Fitting a nanobody to an acidic, partly oily site on a lettuce protein

A site that mixes exposed hydrocarbon with acidic side chains poses a chemical problem: a binder must exclude water from the oily surface without leaving the carboxylates buried and unpaired. Our example is a mostly helical face of a Lactuca protein, described as a bifunctional inhibitor/plant lipid transfer protein/seed storage helical domain-containing protein. The binder is a nanobody of 120 residues.

Target sequence: MNVPYVYGIAMILFGTLLLVKTQGGITSLYCDIEKLIPCLQYGDPAVRPPSRDSECCINIREQEPCLCMFWRDPEFQEEFDTPGALRVARFCRITLPNAAICG

Starting binder: QVQLQESGGGLVQAGGSLRLSCAASGSVSRVSKMGWYRQAPGKQRELLASIGFQGKTKYADSVKDRFTISRDNAKNTVYLQINSLKPEDTAVYYCNSRPFFGRPDGEEYWGQGTQVTVSS

Backbone model:
């Protein structure tokens, strides 16, 4: 039904209840590649690996459902097959995107 | 939005070197693919080098033995070291940023350029 239209407009203005297009509380997943910025330091092998409680690990785990969307951009695919990305995935215990998973 | 400011150009003798800098603004530039281009008078703009946000580099064949791209994520700055300069390297050098959300065709950002002039 399109009650969600009026409802969704109000929710867009407040940033999310777009999903109130149904009548329940729905958690929106927000895909934001800037959440990965805290992980960039781990490309340097001299930096100690991230802990599970680090901002990097918290953020990338939150973004894990989005990684295939980021990976599908051809300009960014290579960023997920680097020593730093593998290190972050290991220590934060997330699955990196690849053709088998995202393809 | 992203703003890019190039510096480091100038007049240099053939055989010399310069280090170009591109200071980027905005946090999105830290997860952007950055590149250096140049344009000589009467020619099309050409890609010289690019660097991903995790540091993976690519070079045009014409310059890969003389030019080195690097980035400092803490300073949000990208560099192009240009060595063994030749008069044919005379051009305006531009920094470019392509954020992930720049849908394949749309969201490139460019600096104003810095002039490199190589004298014989």
């Amino acid at each position: 039904m399109n009650v969600p239209y009026v409802y969704g407009i109000a929710m867009i203005l407040f940033g999310t209840l777009l999903l109130v297009k149904t009548q329940g509380g729905i958690t929106s997943l927000y895909c934001d590649i800037e959440k990965l910025i805290p992980c960039l330091q781990y490309g340097d092998p001299a930096v100690r690996p991230p802990s599970r409680d680090s901002e990097c690990c918290i953020n990338i785990r939150e973004q894990e459902p989005c990684l295939c969307m980021f990976w599908r951009d051809p300009e960014f695919q290579e960023e997920f097959d680097t020593p730093g990305a593998l290190r972050v995935a290991r220590f934060c215990r997330i699955t990196l995107p690849n053709a088998a998973i995202c393809g | 939005q992203v703003q890019l400011q190039e510096s480091g150009g100038g007049l240099v003798q053939a055989g010399g070197s310069l280090r170009l800098s591109c200071a980027a603004s905005g946090s999105v530039s830290r997860v952007s693919k950055m590149g250096w281009y140049r344009q000589a008078p009467g020619k099309q703009r050409e890609l010289l080098a690019s660097i991903g946000f995790q540091g993976k580099t690519k070079y045009a064949d014409s310059v890969k033995d003389r030019f080195t791209i690097s980035r400092d994520n803490a300073k949000n700055t990208v560099y192009l070291q240009i060595n063994s300069l030749k008069p044919e390297d005379t051009a305006v050098y531009y920094c470019n940023s392509r954020p992930f959300f720049g849908r394949p065709d749309g969201e490139e950002y460019w600096g104003q350029g810095t002039q490199v002039t190589v004298s014989s």

Numbering is sequential along each chain and follows no antibody scheme. All structures and binding effects are model predictions, so experiments might show something different.

At the start, the binder uses all three of its recognition loops, the CDRs. CDR1 lies against target I33, E34 and I37, and its K33 forms a salt bridge with target E75. CDR2 meets target L40, F76, E78, E79 and T82, while CDR3 covers the area around target I33, F70, D73 and F76. Each round makes substitutions in the current lead, the best binder so far.

Round 1. S27Y+V28Y+R30Y puts three tyrosines into CDR1, where S27 hydrogen-bonds to target E34, V28 rests against that glutamate, and R30 lies on target I37. The predicted call: worse. The variant has no reliable docked position, so its contacts are unknown. Three rings may crowd this edge, and losing a positive charge beside an acidic target may add to the cost. The starting design remains the current lead.

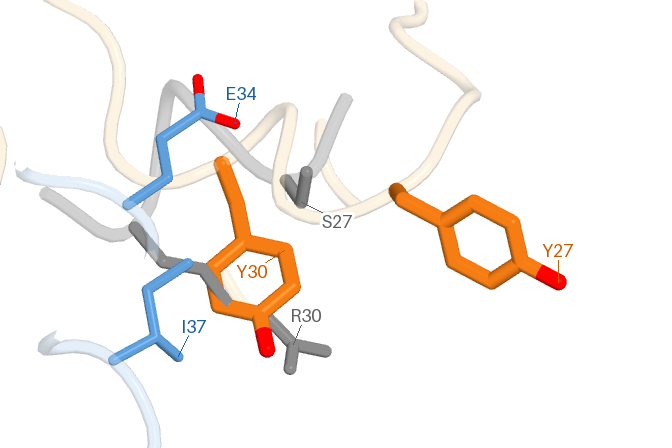
R30Y and S27Y beside target E34 and I37, with old side chains gray, new ones orange and target residues blue. Dashes in these pictures mark polar contacts in a single prediction; a bond that most other predictions lack is treated as absent in the text.

Round 2. R98K+P99S alters CDR3, where R98 leans on target E75 and P99 grazes target F76. The variant probably binds less strongly, according to the model, and is dropped with its placement unresolved. Lysine preserves the charge, so the cause may lie in losing arginine's broad guanidinium group or proline's restraint on the backbone.

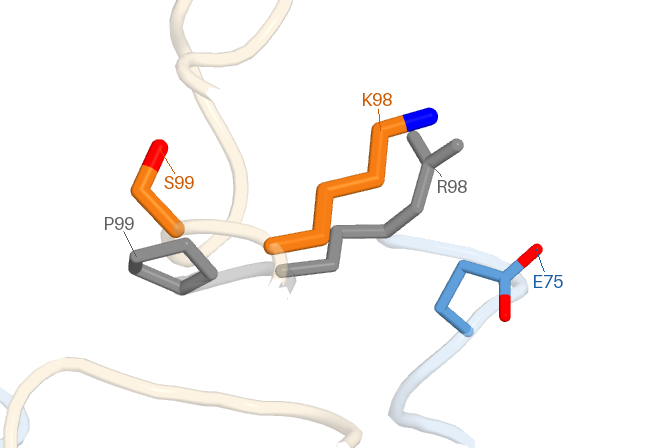
R98K+P99S near target E75, overlaid on the earlier design's pose.

Round 3. Binder F100 spreads its ring across target I33, M69, F70, D73 and F76. Consider F100L, which tends to worsen predicted binding and is not kept. No dependable complex emerges, but a single substitution lets us assign the loss. Leucine is hydrophobic too, yet in an otherwise unchanged loop it probably covers too little of this wide patch.

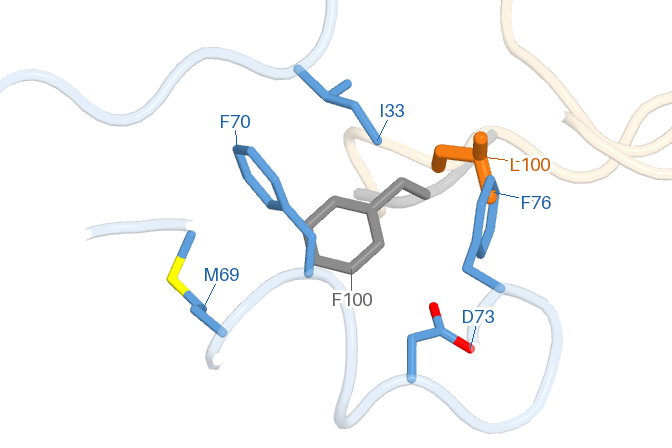
F100L superimposed on the earlier pose, among target I33, M69, F70, D73 and F76.

Round 4. F53 in CDR2 sits against target L40, F76 and E79, with a backbone hydrogen bond to E79. When you put F53L into the binder, predicted affinity for the target falls, and the lead is unchanged. The new contacts are uncertain. Leucine offers the same backbone groups, so the likelier loss is the reach and flat face of the ring.

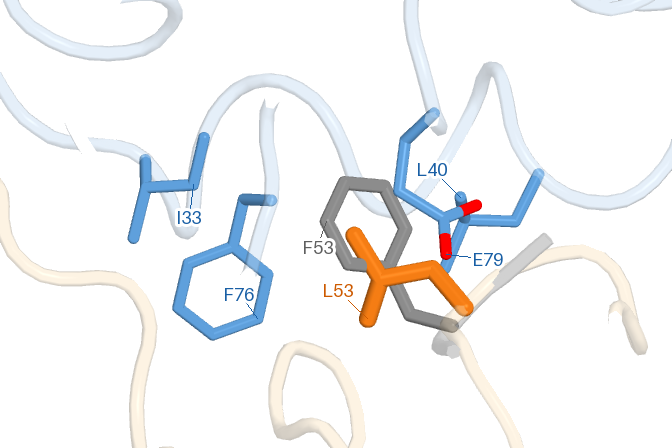
F53L with target I33, L40, F76 and E79.

Round 5. S27V+F53Y+F100E replaces the serine that bonds to target E34 and both phenylalanines that contact target F76. The variant's computed affinity, set against the current lead, comes out behind, and its geometry is unsettled. A glutamate facing hydrocarbon and target D73 is a plausible liability, although the three effects cannot be separated.

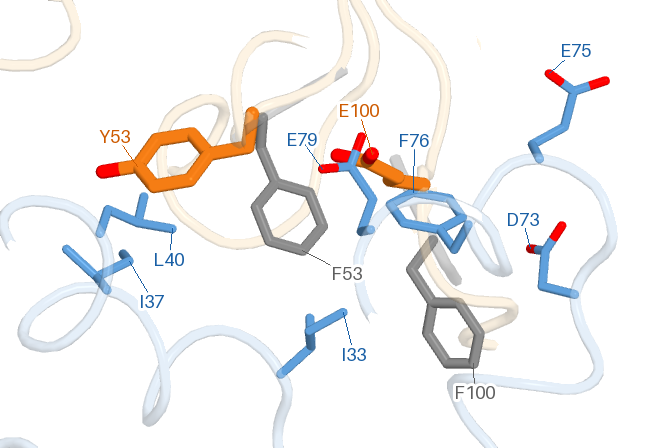
F53Y and F100E overlaid on the earlier pose, near target I33, L40, D73, F76 and E79.

Round 6. S32T+F53N changes S32, which only brushes target F76, and the ring that lies between target L40 and F76. The model's call: worse, with no trustworthy arrangement of the chains. Short, polar asparagine probably replaces little of the ring's packing, which agrees with round 4, though threonine may contribute.

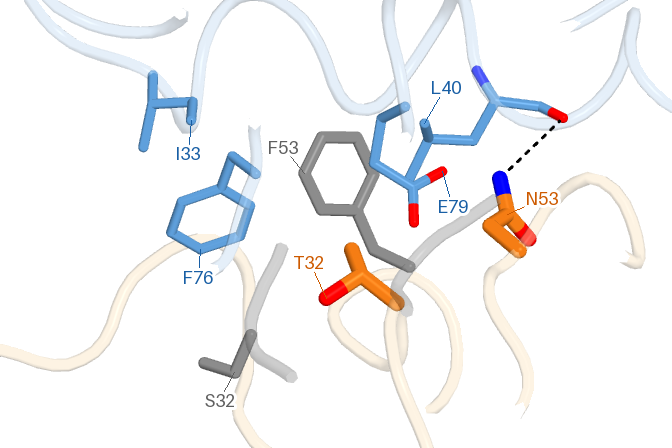
F53N and S32T beside target I33, L40, F76 and E79.

Round 7. R30G+G52N removes the side chain lying on target I37 and adds one at G52, which just reaches target E79. This variant is predicted to bind less strongly, and the model cannot place it with confidence. Lost CDR1 packing or crowding in CDR2 could each account for that.

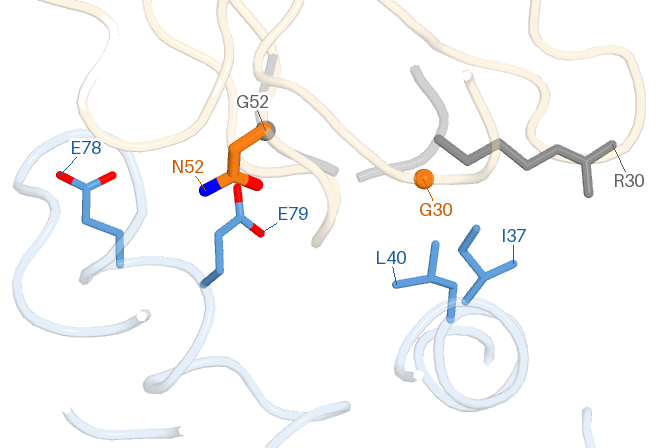
G52N and R30G laid onto the earlier pose, with target I37, L40, E78 and E79.

Round 8. In the lead, still the starting design, S27 bonds to target E34, S32 skims target F76, and F100 covers the patch around target F70. Consider S27V+S32W+F100M, which tends to weaken modelled binding and yields no clear interface. Valine cannot make serine's side-chain hydrogen bond, tryptophan may not fit, and flexible methionine may pack less well than a ring.

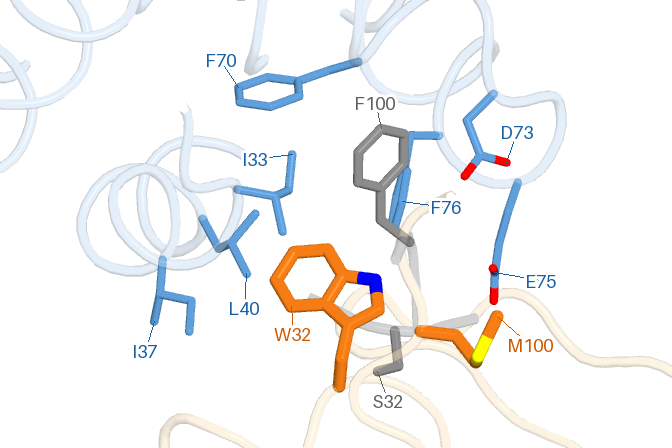
F100M and S32W among target I33, I37, F70, D73 and F76.

Round 9. Binder Q54 hydrogen-bonds to target E79 and T82, F100 lies on the target's F70 patch, and F101 lightly touches target M69. When you put Q54I+F100M+F101V into the binder, expected affinity falls, leaving no reliable contacts to read. Isoleucine lacks glutamine's amide and CDR3 loses two rings, so either loop could be responsible.

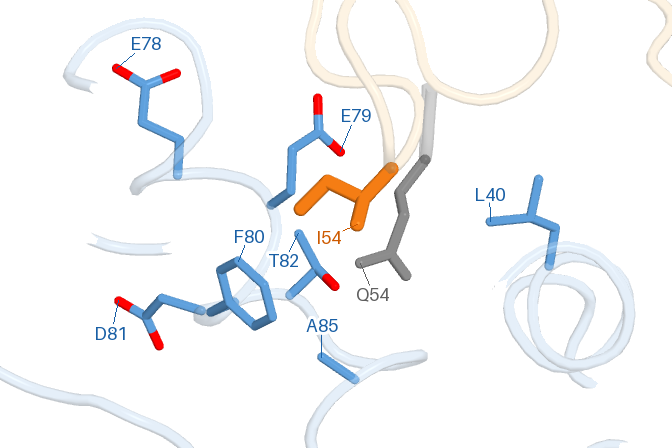
Q54I superimposed on the earlier pose, near target L40, E79, F80, T82 and A85.

Round 10. F53Y+R98Y+P99L alters the ring on target L40, the arginine on target E75 and the proline at the fringe of target F76. Set against the current lead, its predicted affinity comes out behind. The binding mode is undetermined. F53Y has now appeared in two losing variants, but always with other substitutions, so we cannot single out its hydroxyl.

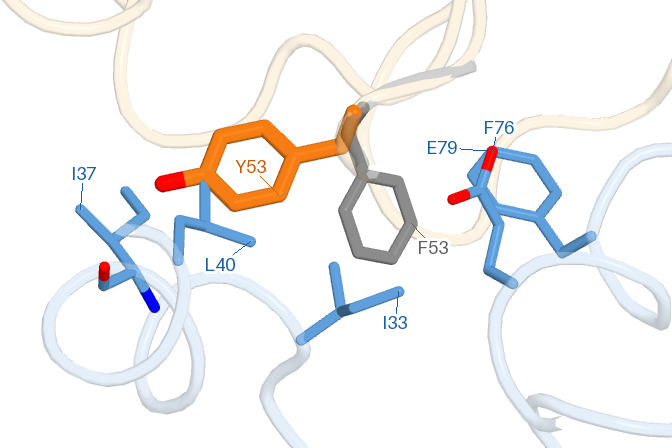
F53Y overlaid on the earlier pose, with target I33, I37, L40, F76 and E79.

Round 11. V31R+S32D places charges at V31, nestled among target I33, E34 and I37, and at S32, in glancing contact with target F76. The computed call: worse, without a convincing docked structure. Arginine could in principle pair with target E34, but both new charges probably pay to shed water beside hydrophobic side chains.

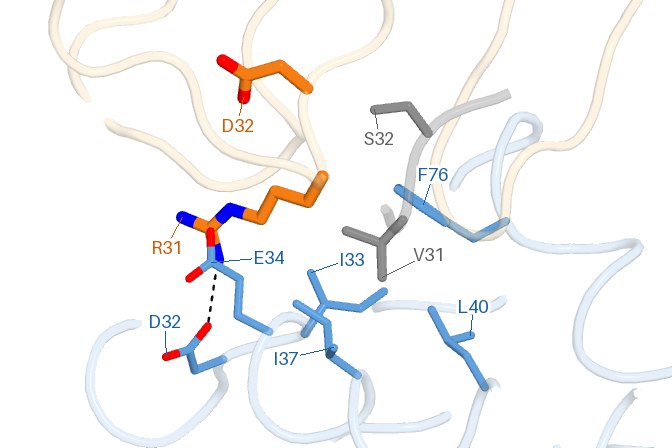
V31R+S32D near target I33, E34, I37 and F76.

Round 12. Q54R+F100L replaces the glutamine bonded to target E79 and T82 and the ring spanning target I33, F70 and F76. The variant probably binds more weakly, the model says, and its contacts remain unresolved. F100L is already unfavorable alone, so we learn only that arginine does not rescue it.

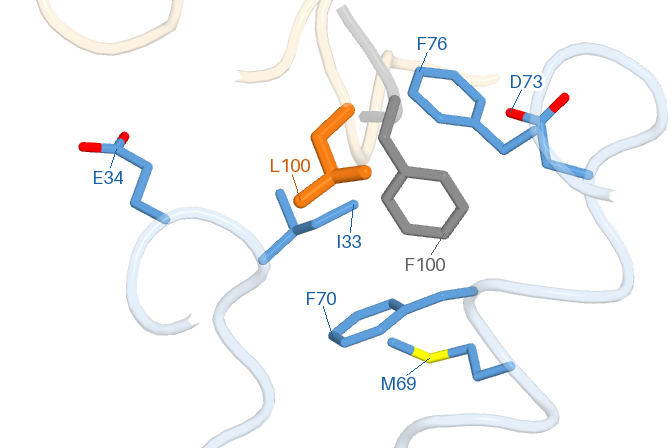
F100L laid onto the earlier pose, beside target I33, M69, F70, D73 and F76.

Round 13. Binder G52 makes only marginal contact with target E79. When you put G52K into the binder, modelled affinity falls. No well-defined complex shows whether lysine reaches a carboxylate. Its charge should suit this acidic neighborhood, so the difficulty may be space, or a backbone shape that favors glycine.

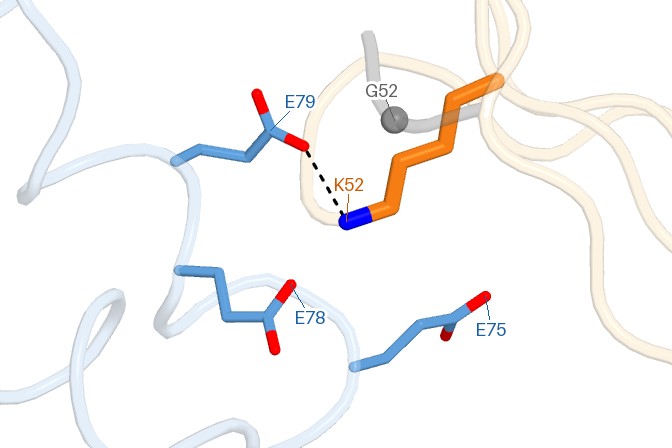
G52K with target E75, E78 and E79.

Round 14. F101W enlarges a CDR3 ring that makes only slight contact with target M69. The variant's expected affinity comes out behind that of the current lead, and its position on the target is uncertain. The contacts do not explain this result.

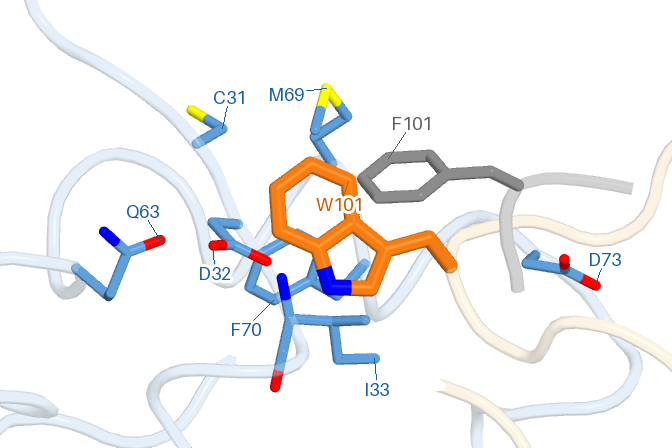
F101W superimposed on the earlier pose, near target I33, Q63, M69, F70 and D73.

Round 15. G52L gives the glycine at the edge of target E79 a hydrophobic side chain. The predicted call: worse, again with no secure placement. Lysine and leucine each lose alone, and asparagine loses in combination. When such different chemistries fare alike, we can infer that the position has little tolerance for bulk.

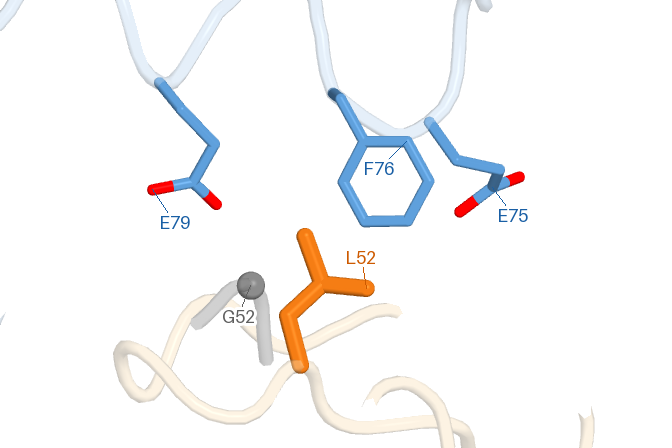
G52L beside target E75, F76 and E79.

Round 16. R103L+D105G removes two charged CDR3 side chains, neither in steady contact with the target. The predicted call: better, and the pair is carried forward in the new lead. Neither L103 nor G105 makes a lasting contact here, so the contacts do not explain the gain. A change in the loop's preferred shape is one possibility.

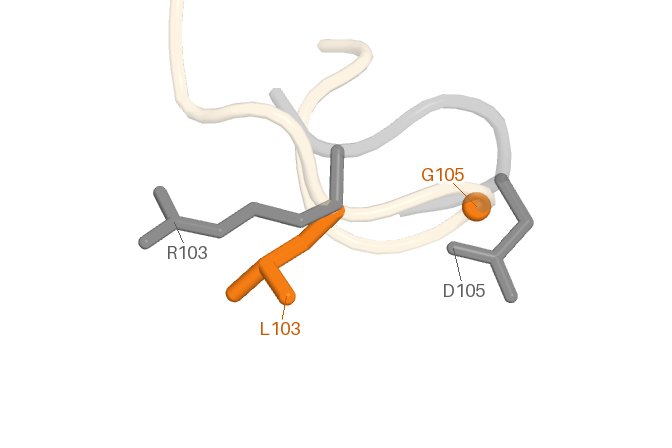
R103L+D105G, with no target residue close enough to be drawn.

Round 17. Q54W replaces a glutamine that, in the current lead, rests on target E79 and T82 and makes a backbone hydrogen bond to E79. The variant is predicted to bind far more strongly and becomes the lead. W54 keeps that backbone bond, adds a hydrogen bond to the backbone of target C39, and lies against target L40, G43, E79, F80, G84, A85 and V88. The indole probably suits this region because it buries a large nonpolar surface while offering an NH to a carbonyl. The binder also shifts: its F53 gains contact with target L36, I37 and C39, its V28 leaves target E34, and its R98 loses a salt bridge to target D73.

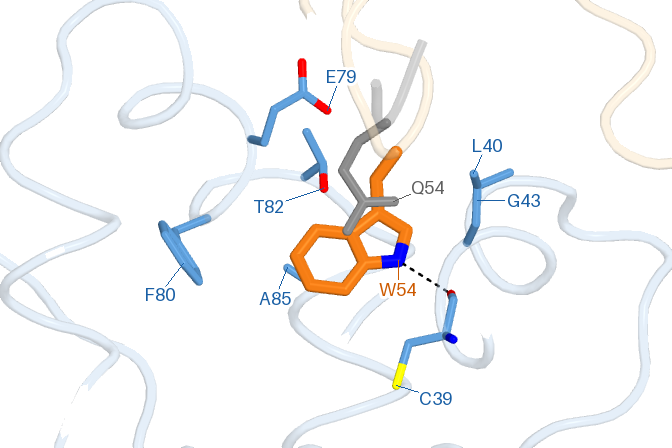
Q54W among target C39, L40, G43, E79, F80, T82 and A85.

Round 18. Binder F100 now touches target I33, F70, D73 and F76, while binder S32 and G102 have no steady partners on the target. Consider S32N+F100I+G102I, which tends to improve predicted binding and is kept. N32 makes no steady contact, I100 meets target I33, E75 and F76, and I102 covers target I33, F70 and D73, with a backbone hydrogen bond to D73. Two isoleucines seem to share the work of one ring, which could explain the contrast with F100L, although no substitution is isolated. Elsewhere, binder S29 replaces S27 in bonding to target E34, binder K33 bonds to the backbone of target E75, and binder K56 gains contact with target E78. Binder W54 loses touch with target G43, as does binder R98 with target E75.

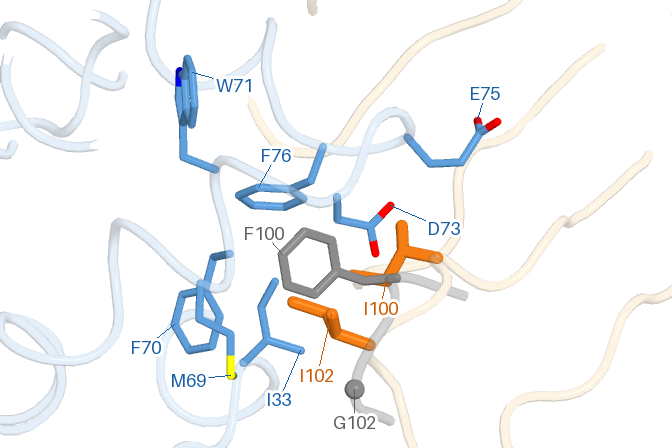
F100I and G102I with target I33, F70, D73, E75 and F76.

The best design overall is the lead from round 18, carrying S32N+Q54W+F100I+G102I+R103L+D105G. It is predicted to bind far better than the start, and its interface is modelled with confidence.

Final binder: QVQLQESGGGLVQAGGSLRLSCAASGSVSRVNKMGWYRQAPGKQRELLASIGFWGKTKYADSVKDRFTISRDNAKNTVYLQINSLKPEDTAVYYCNSRPIFILPGGEEYWGQGTQVTVSS

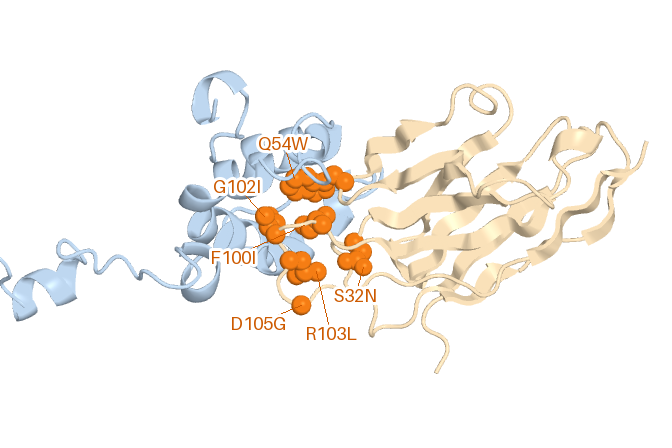
The whole final complex, with the target pale blue, the binder pale orange and side chains that differ from the start as orange spheres.

What does this target want? The predictions favor well-fitted hydrophobic side chains bordered by polar partners for its acidic residues. The clearest evidence lies in CDR2: tryptophan at binder position 54, reaching target L40, F80, A85 and V88, phenylalanine at 53, and glycine at 52. In CDR3 they favor broad coverage of target I33, F70 and F76, supplied in the best design by binder I100 and I102 together. Binder V31 adds a compact contact with target I33 and I37.

Around this core, the final model pairs binder K33 with target E75 and binder K58 with target E78, though neither lysine is tested by substitution. Backbone hydrogen bonds tie binder residues 53 to 56 to target E79, and binder F101 and I102 to target D73.

The predictions argue against bulky side chains at binder position 52, leucine at 53, tryptophan at 101, and shrinking 100 without covering its patch another way. With less certainty, since these substitutions come in groups, they also disfavor loading CDR1 with large rings and placing charges at 31, 32 or 100, next to the target's oily surface.